Researcher: The target is an anthranilate synthase component I family protein from Microbacteriaceae, possibly just one domain of it.

Target sequence: MHYSHQAQLSEITGLPVLGESSVTFWTSNAPHIIAARDDAGWSLLESTGSLVGEFVSDNGGFTIVSDDGDAVERFDNWRSAVRHILRRGLRAA

Starting nanobody sequence: EVQLVESGGGLVQAGGSLRLSCVASGISIKYAIMAWYRQPPGNERDWVATITSDGTVYADSVKGRFTVSRDNAKNTLYLQMNSLEPEDTATYYCWDILRNIWGQGTLVTVSS

The two are predicted to dock like this:
Amino acid sequence: MHYSHQAQLSEITGLPVLGESSVTFWTSNAPHIIAARDDAGWSLLESTGSLVGEFVSDNGGFTIVSDDGDAVERFDNWRSAVRHILRRGLRAA
Amino acid sequence: EVQLVESGGGLVQAGGSLRLSCVASGISIKYAIMAWYRQPPGNERDWVATITSDGTVYADSVKGRFTVSRDNAKNTLYLQMNSLEPEDTATYYCWDILRNIWGQGTLVTVSS
């Protein structure tokens, strides 16, 4: 057991900063990882390393980007962006 | 040049133990999100474990038997494999997920 607590998304206080720790949270016993890709961008990964989605900060908000880098949808807060990415994954399954 | 090089593979009897190493050069693995994968002969690659700054997550099939650790001074990732079973026979790879760099693999054969 390498985690003392399976943190939920609501318990994560902030996004990781480039060159520092990643952040792990659980959805229904499935761990997901948020990692900084650059100063203003983040990747959401499954624990296997599979990319679930990406988002960027801009002008005080957060924008989900596609695999091609196109803006998909904008949110006022990063948790909403993460939840949207996760909901798309569930529907596609 | 950036490289990951696995070593420590070999032939081991069921119930035995083996420690694999993944030595990184050209990059630091200190804060990297690293994974171990394995590819059984004639099969697809299977996820084994992922290590982050928060800890390590394991596939159910290896949980309790395998342990991942990292030695930052040697820039090396380890996979300690205990209670080995014939089903653990595979080529084992380390992966730097965000940099998308794979090692060349090291073969582990578990005899019954």
């Amino acid at each position: 057991m390498h985690y003392s607590h399976q943190a939920q998304l609501s318990e994560i206080t902030g996004l990781p900063v480039l060159g520092e720790s990643s952040v792990t949270f659980w959805t229904s016993n499935a761990p997901h990882i948020i990692a900084a890709r650059d100063d203003a961008g983040w990747s959401l990964l499954e624990s296997t390393g599979s990319l679930v989605g990406e988002f960027v900060s801009d002008n005080g908000g957060f924008t989900i980007v596609s695999d091609d880098g196109d803006a998909v949808e904008r949110f006022d807060n990063w948790r909403s962006a993460v939840r949207h990415i996760l909901r798309r994954g569930l529907r596609a399954a | 040049e950036v490289q990951l090089v696995e070593s420590g593979g070999g032939l081991v009897q069921a119930g035995g133990s083996l420690r694999l190493s993944c030595v990184a050069s050209g990059i630091s693995i200190k804060y990297a999100i690293m994974a171990w994968y394995r590819q059984p002969p004639g099969n697809e690659r299977d996820w084994v474990a992922t290590i982050t700054s928060d800890g390590t997550v394991y596939a159910d099939s290896v949980k309790g038997r395998f342990t991942v650790s990292r030695d930052n001074a040697k820039n090396t990732l380890y996979l300690q494999m205990n209670s080995l079973e014939p089903e653990d026979t595979a080529t084992y790879y380390c992966w730097d997920i965000l940099r998308n760099i794979w090692g060349q693999g090291t073969l582990v054969t578990v005899s019954s």

Modeller: Every structure and outcome here is a computed prediction, with no binding measurements behind it.

Researcher: Numbering each chain sequentially, what does Tyr31→Asn + Ile97→Val do in the nanobody's CDR1 and CDR3?

Modeller: This variant is predicted to bind better than the start and becomes the best design so far. Tyr31 only grazes the target's loop residues Gly19 and Glu20, and the smaller Asn also brushes Ser21. Val97 rests against target Gly49, as Ile did. Such similar contacts don't explain the gain, and neither mutation can be credited alone.

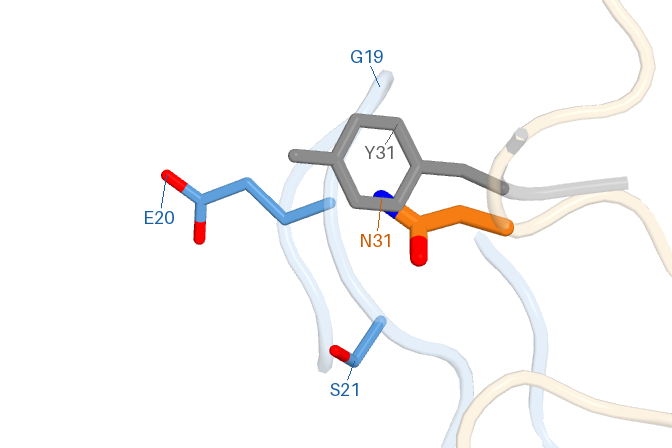
Tyr31→Asn beside Gly19, Glu20 and Ser21, with the old side chain gray, the new one orange and target residues blue. In every panel, a dashed line is a polar contact in that particular model; the text counts only contacts that most of the models share.

Researcher: With both carried forward, what about Thr52→Val in CDR2?

Modeller: It is predicted to bind worse. Val keeps the contact with target Ile33 but has no hydroxyl to hydrogen-bond with target Tyr3. The binder's Ser53 and Asp54 also lose their hydrogen bonds to target Ser22 and Thr24, so a polar group here may help settle the loop.

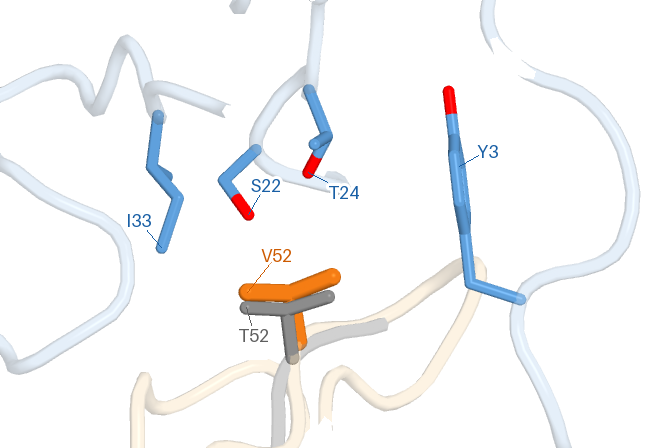
Thr52→Val with target Tyr3, Ser22, Thr24 and Ile33.

Researcher: And Asp54→Val + Thr56→Met, further along CDR2?

Modeller: The pair is predicted to bind worse. Asp54 hydrogen-bonds to both the backbone and side chain of target Thr24, whereas Val retains only the contact with target Tyr3. Thr56 has a backbone hydrogen bond with target Met1, but Met56 merely skims Met1 and His2. Either loss could contribute.

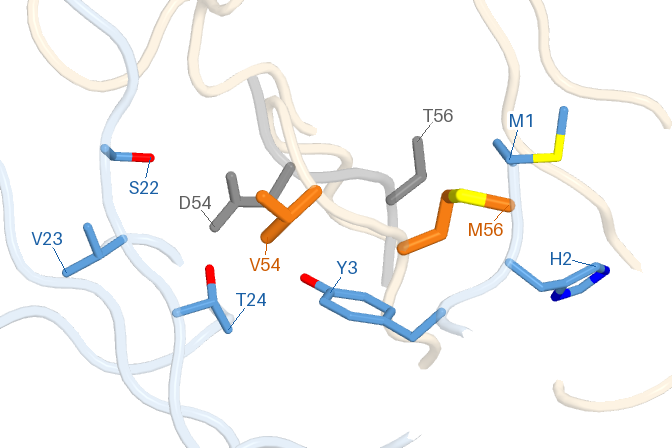
Asp54→Val + Thr56→Met near target Met1, His2, Tyr3 and Thr24.

Researcher: How does Trp95→Asn in CDR3 fare?

Modeller: It is predicted to bind far worse. Trp95 lies against target Gly49, and with Asn the complex has no reliable predicted arrangement. Glycine leaves its backbone exposed to a broad ring, which a small amide probably cannot replace.

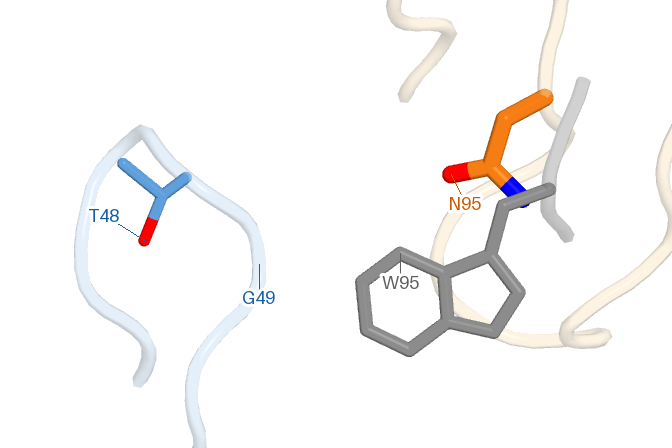
Trp95→Asn beside target Thr48 and Gly49.

Researcher: What happens with Leu98→Trp, also in CDR3?

Modeller: That variant is predicted to bind far worse. Both side chains touch Ala35 on a target strand, so the contacts alone don't account for the drop. The bulky indole may fit poorly where Leu sits comfortably.

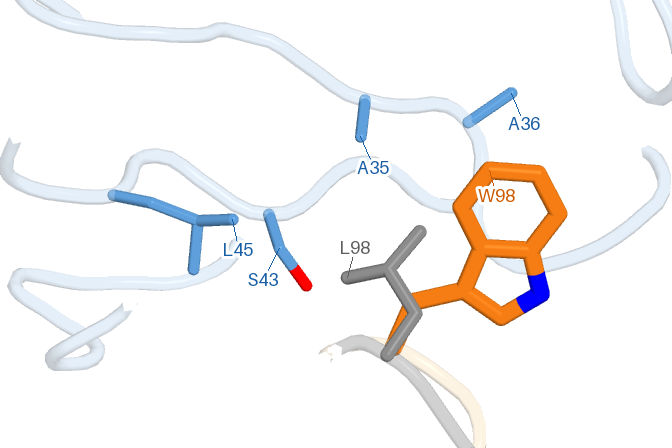
Leu98→Trp with target Ala35, Ala36, Ser43 and Leu45.

Researcher: What of Val57→Met + Val97→Leu, in CDR2 and CDR3?

Modeller: Together they are predicted to bind worse. Val57 touches target Tyr3, Pro31 and Ser47, and Met trades Tyr3 for target Ile33. Leu97 keeps target Gly49 and adds Leu45. Reaching further brings no benefit here, though the cost can't be assigned to either mutation.

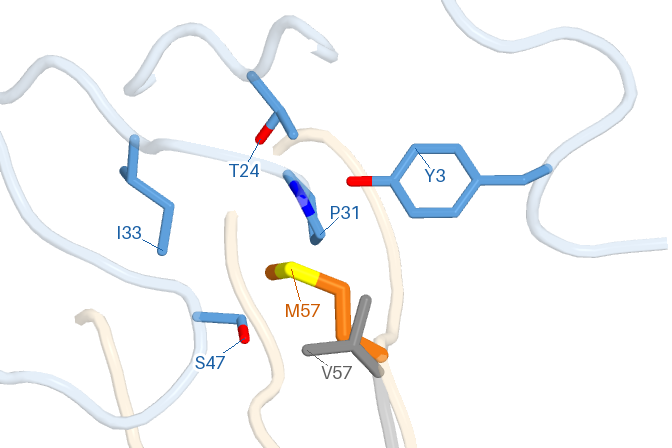
Val57→Met near target Tyr3, Pro31, Ile33 and Ser47.

Researcher: And Val57→Phe?

Modeller: This one is predicted to bind better, making it the best design so far. Phe keeps target Pro31 and Ser47, leaves Tyr3 and meets Trp26. A flat ring plausibly suits this patch, since proline and tryptophan both offer ring faces to lean against.

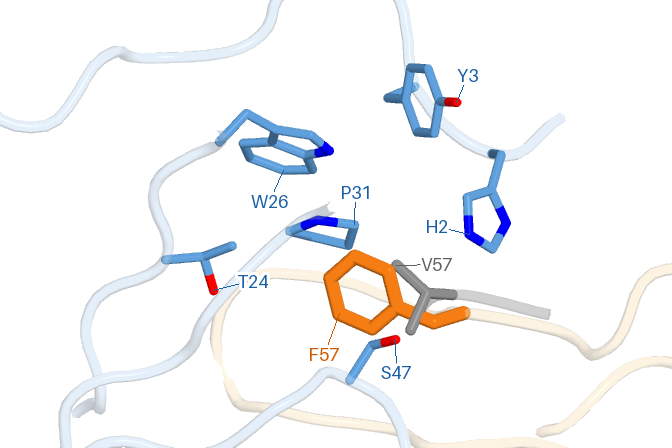
Val57→Phe among target Tyr3, Trp26, Pro31 and Ser47.

Researcher: With Phe57 in place, what does Ile33→Glu in the binder's CDR1 do?

Modeller: It is predicted to bind far worse. The binder's Ile33 sits against target Ser22, and with Glu no dependable binding mode emerges. The likely difficulty is burying a charge near the target's hydrophobic Ile33 and Leu45.

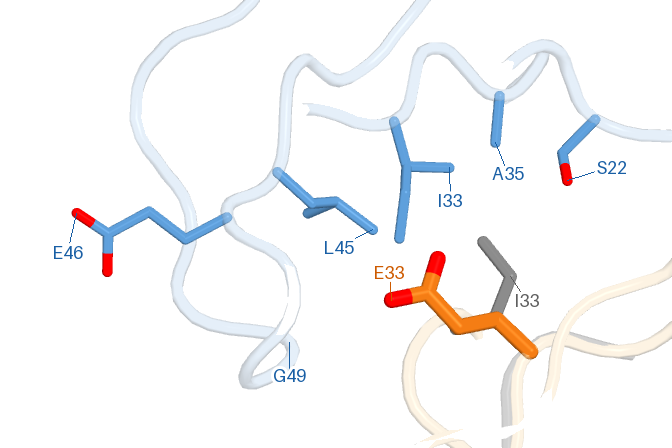
Ile33→Glu, laid onto the earlier design's pose, with target Ser22, Ile33, Ala35 and Leu45.

Researcher: How about Asp54→His in CDR2?

Modeller: Again the variant is predicted to bind far worse. His gives up Asp's hydrogen bonds to target Thr24 and touches Ser21 instead, while the binder's Ser53 loses its bond to the backbone of target Ser22. The larger ring may disturb how this turn meets the target.

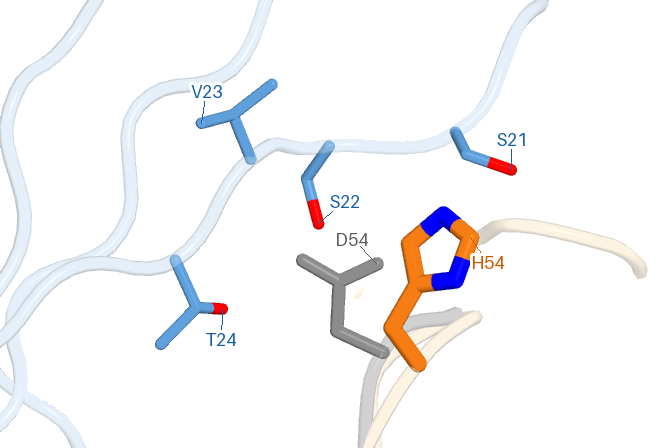
Asp54→His with target Ser21, Ser22, Val23 and Thr24.

Researcher: Back in CDR3, what about Trp95→Thr?

Modeller: Thr is predicted to bind worse. It makes no lasting contact with the target, leaving Gly49 without the Trp ring. A new hydrogen bond from binder Asn31 to the backbone of target Gly19 doesn't compensate. Both small replacements suggest that this position needs a broad side chain.

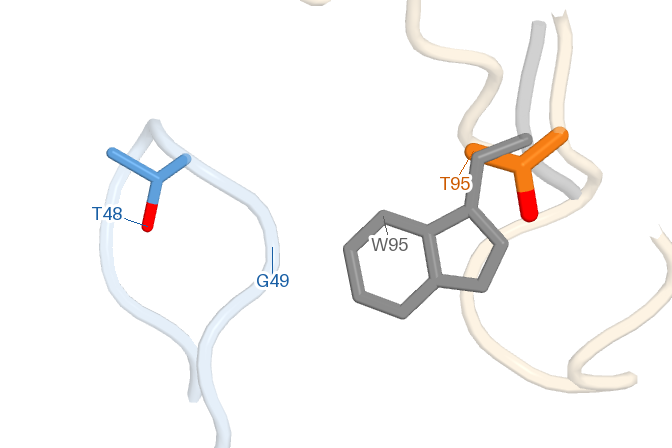
Trp95→Thr next to target Thr48 and Gly49.

Researcher: And Thr52→Asn in CDR2?

Modeller: It is predicted to bind about the same, so Thr stays. In the best design so far, Thr52 just touches target Ile33, and Asn exchanges that for hydrogen bonds to target Ser22 and Thr24. Set beside the Val variant, this suggests a preference for small polar residues.

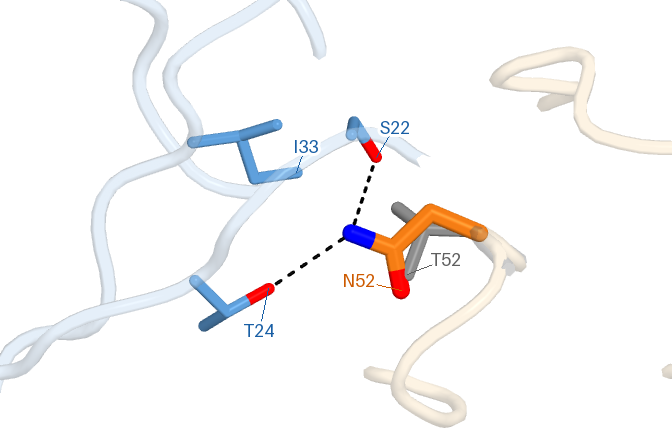
Thr52→Asn with target Ser22, Thr24 and Ile33.

Researcher: What comes of Thr50→Gly + Phe57→His, both in CDR2?

Modeller: The combination is predicted to bind far worse. Thr50 hydrogen-bonds to the backbone of target Ser47, and Phe57 covers target Trp26, Pro31 and Ser47. With both replaced, the nanobody can't be placed with confidence. Gly removes a hydroxyl and His makes the ring more polar, but this variant can't separate those effects.

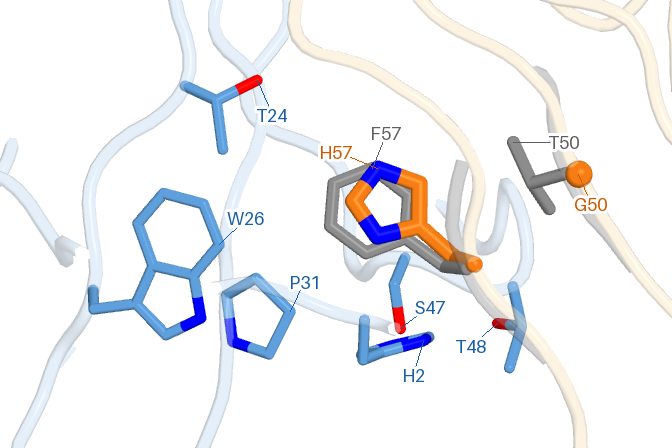
Thr50→Gly + Phe57→His, laid onto the earlier design's pose, near target Trp26, Pro31, Ser47 and Thr48.

Researcher: What does the reversal Asn31→Tyr do in CDR1?

Modeller: Predicted binding is essentially unchanged, and Asn remains. Asn touches target Glu20, while Tyr reaches Gly19 as well and binder Leu98 loses contact with target Ala35. The earlier gain may therefore owe more to Val97, though Phe57 has since changed the background.

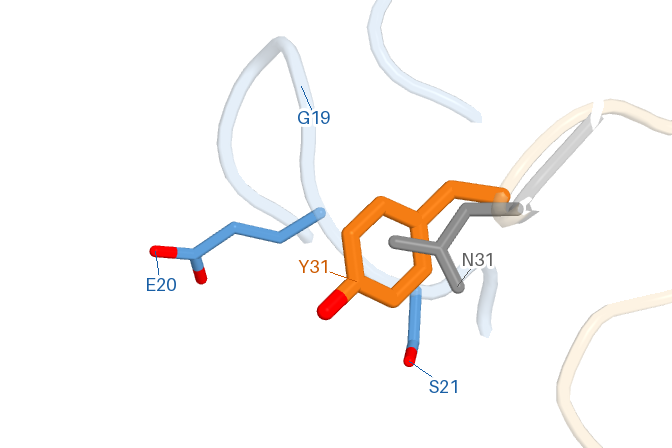
Asn31→Tyr beside target Gly19, Glu20 and Ser21.

Researcher: And Tyr58→Thr in CDR2?

Modeller: It too is predicted to bind about the same and isn't kept. Neither residue consistently touches the target. Nearby, binder Phe57 gains target Tyr3 and Ile33, while Asp54 loses its hydrogen bonds and contact with target Thr24. Those bonds seem dispensable here, so their loss may not fully explain the Asp54 variants.

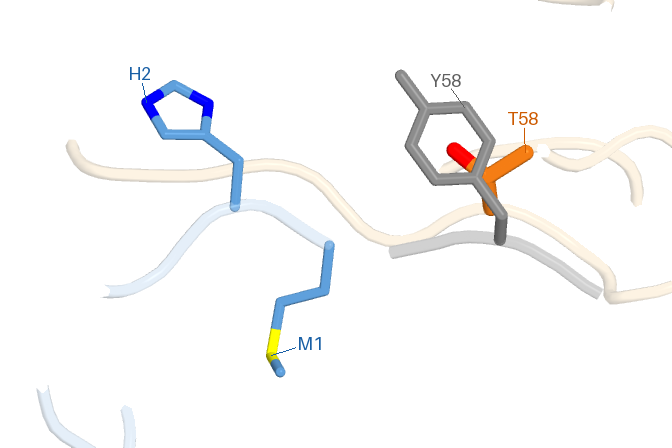
Tyr58→Thr with target Met1 and His2.

Researcher: How does Leu98→Tyr in CDR3 compare?

Modeller: It is predicted to bind worse. Tyr leaves target Ala35 to lie against Arg37 and hydrogen-bond to its backbone, apparently a poor exchange. Taken with Trp, this suggests the site favors a compact aliphatic side chain over an aromatic one.

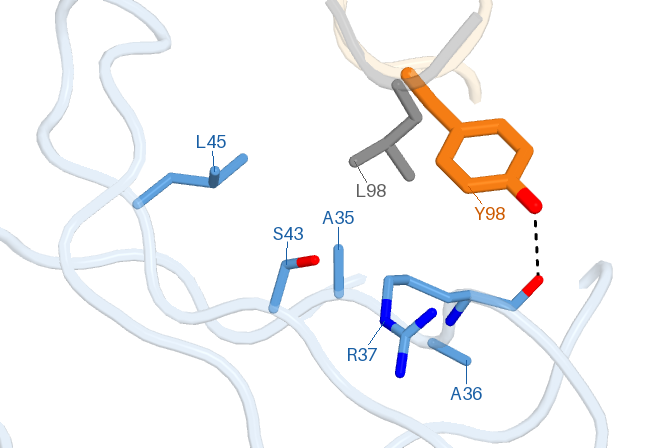
Leu98→Tyr near target Ala35, Arg37 and Leu45.

Researcher: What about Phe57→His by itself?

Modeller: Alone, it is predicted to bind much as before, so Phe is retained. His keeps target Pro31 and Ser47 but misses Trp26. Binder Asn31 gains a hydrogen bond to the backbone of target Gly19, and Asp54 sits less closely against target Thr24. A ring may matter more than reaching Trp26. The large drop with the double mutation now points to Thr50→Gly, alone or in concert with His.

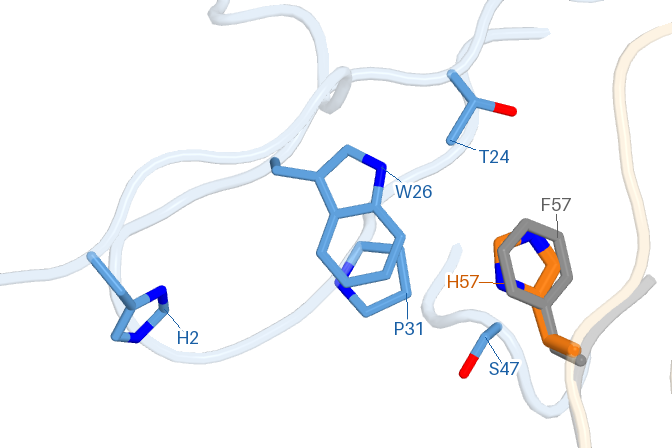
Phe57→His with target Trp26, Pro31 and Ser47.

Researcher: And Gly55→Asn in CDR2?

Modeller: This variant is predicted to bind better and becomes the best design so far. Gly55 has no persistent target contact at this stage, whereas Asn nestles against target Thr24 and hydrogen-bonds to it. Binder Asp54 lets go of Thr24 in turn. The neutral amide may be a better-placed partner for that strand residue.

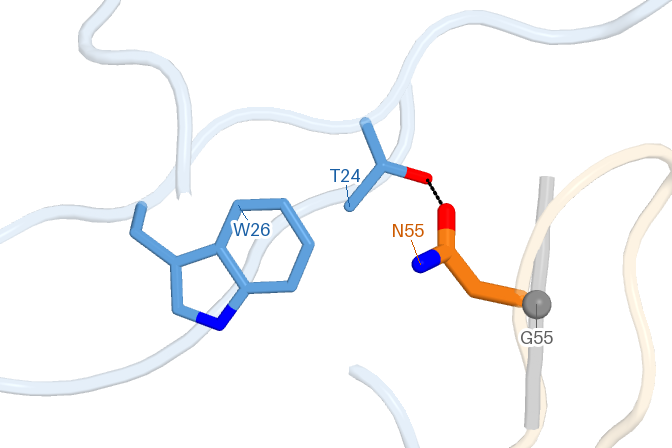
Gly55→Asn beside target Thr24 and Trp26.

Researcher: Keeping Asn55, what does Ser53→Asn do in the same loop?

Modeller: It is predicted to bind about equally well, and Ser stays. Both touch target Ser21, but Ser hydrogen-bonds to the backbone of target Ser22 and Asn to Ser21. Binder Asn31 also gains a bond to the backbone of target Gly19. This polar loop seems to accept alternative pairings.

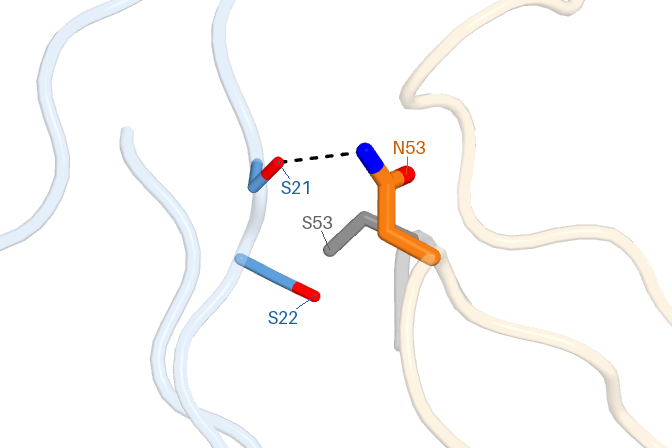
Ser53→Asn with target Ser21 and Ser22.

Researcher: And Ser53→His + Leu98→Ile, in CDR2 and CDR3?

Modeller: Predicted binding hardly moves, so neither is carried forward. His53 keeps target Ser21 but loses the backbone bond to Ser22, while binder Asn31 gains a hydrogen bond to Ser21. Ile98 touches target Ala35 as Leu does, consistent with an aliphatic preference, although opposing effects could cancel.

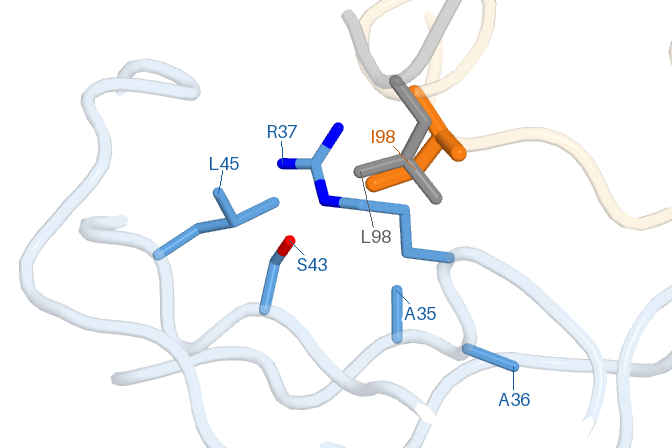
Leu98→Ile near target Ala35, Arg37 and Leu45.

Researcher: Which design is best overall?

Modeller: The one carrying Tyr31→Asn + Val57→Phe + Gly55→Asn + Ile97→Val. It is predicted to bind far better than the start, with a confidently modelled interface.

Final sequence: EVQLVESGGGLVQAGGSLRLSCVASGISIKNAIMAWYRQPPGNERDWVATITSDNTFYADSVKGRFTVSRDNAKNTLYLQMNSLEPEDTATYYCWDVLRNIWGQGTLVTVSS

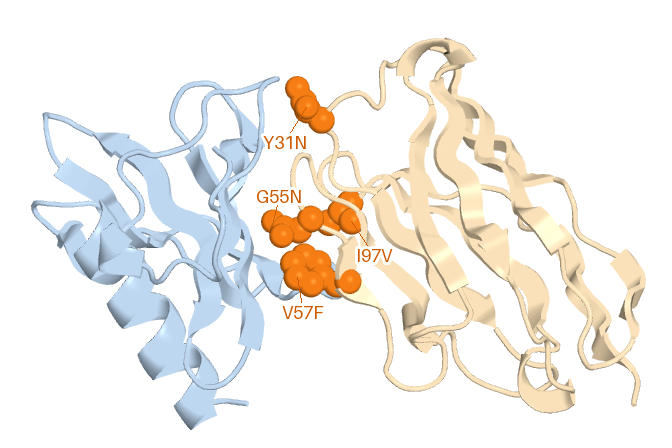
The whole final complex, with the target pale blue, the binder pale orange and side chains that differ from the start as orange spheres.

Researcher: What does this target want from a binder?

Modeller: The predictions favor close cover of the target's Ser47 to Gly49 loop. The binder's Trp95 and Val97 lie over Gly49, and Thr50 hydrogen-bonds to the Ser47 backbone. Framework Trp47 rests on target Ser47 and Thr48, and Tyr37 bonds to the Thr48 backbone, though neither framework residue is varied here.

Around that loop, they favor a hydrophobic binder Ile33 against target Ser22, Ile33 and Leu45, an aliphatic residue at 98 against Ala35, and a ring at 57 over Pro31 and Ser47. Along target Ser21 to Thr24, they favor polar CDR2 residues: Thr or Asn at 52, Asp at 54 and Asn at 55. Binder positions 31, 53 and 58 appear more tolerant.

The changes to avoid, on these predictions, are a small residue at 95, a bulky aromatic at 98, Glu at 33, Val at 52, His at 54 and probably Gly at 50. An added contact or hydrogen bond does not by itself mean better predicted binding.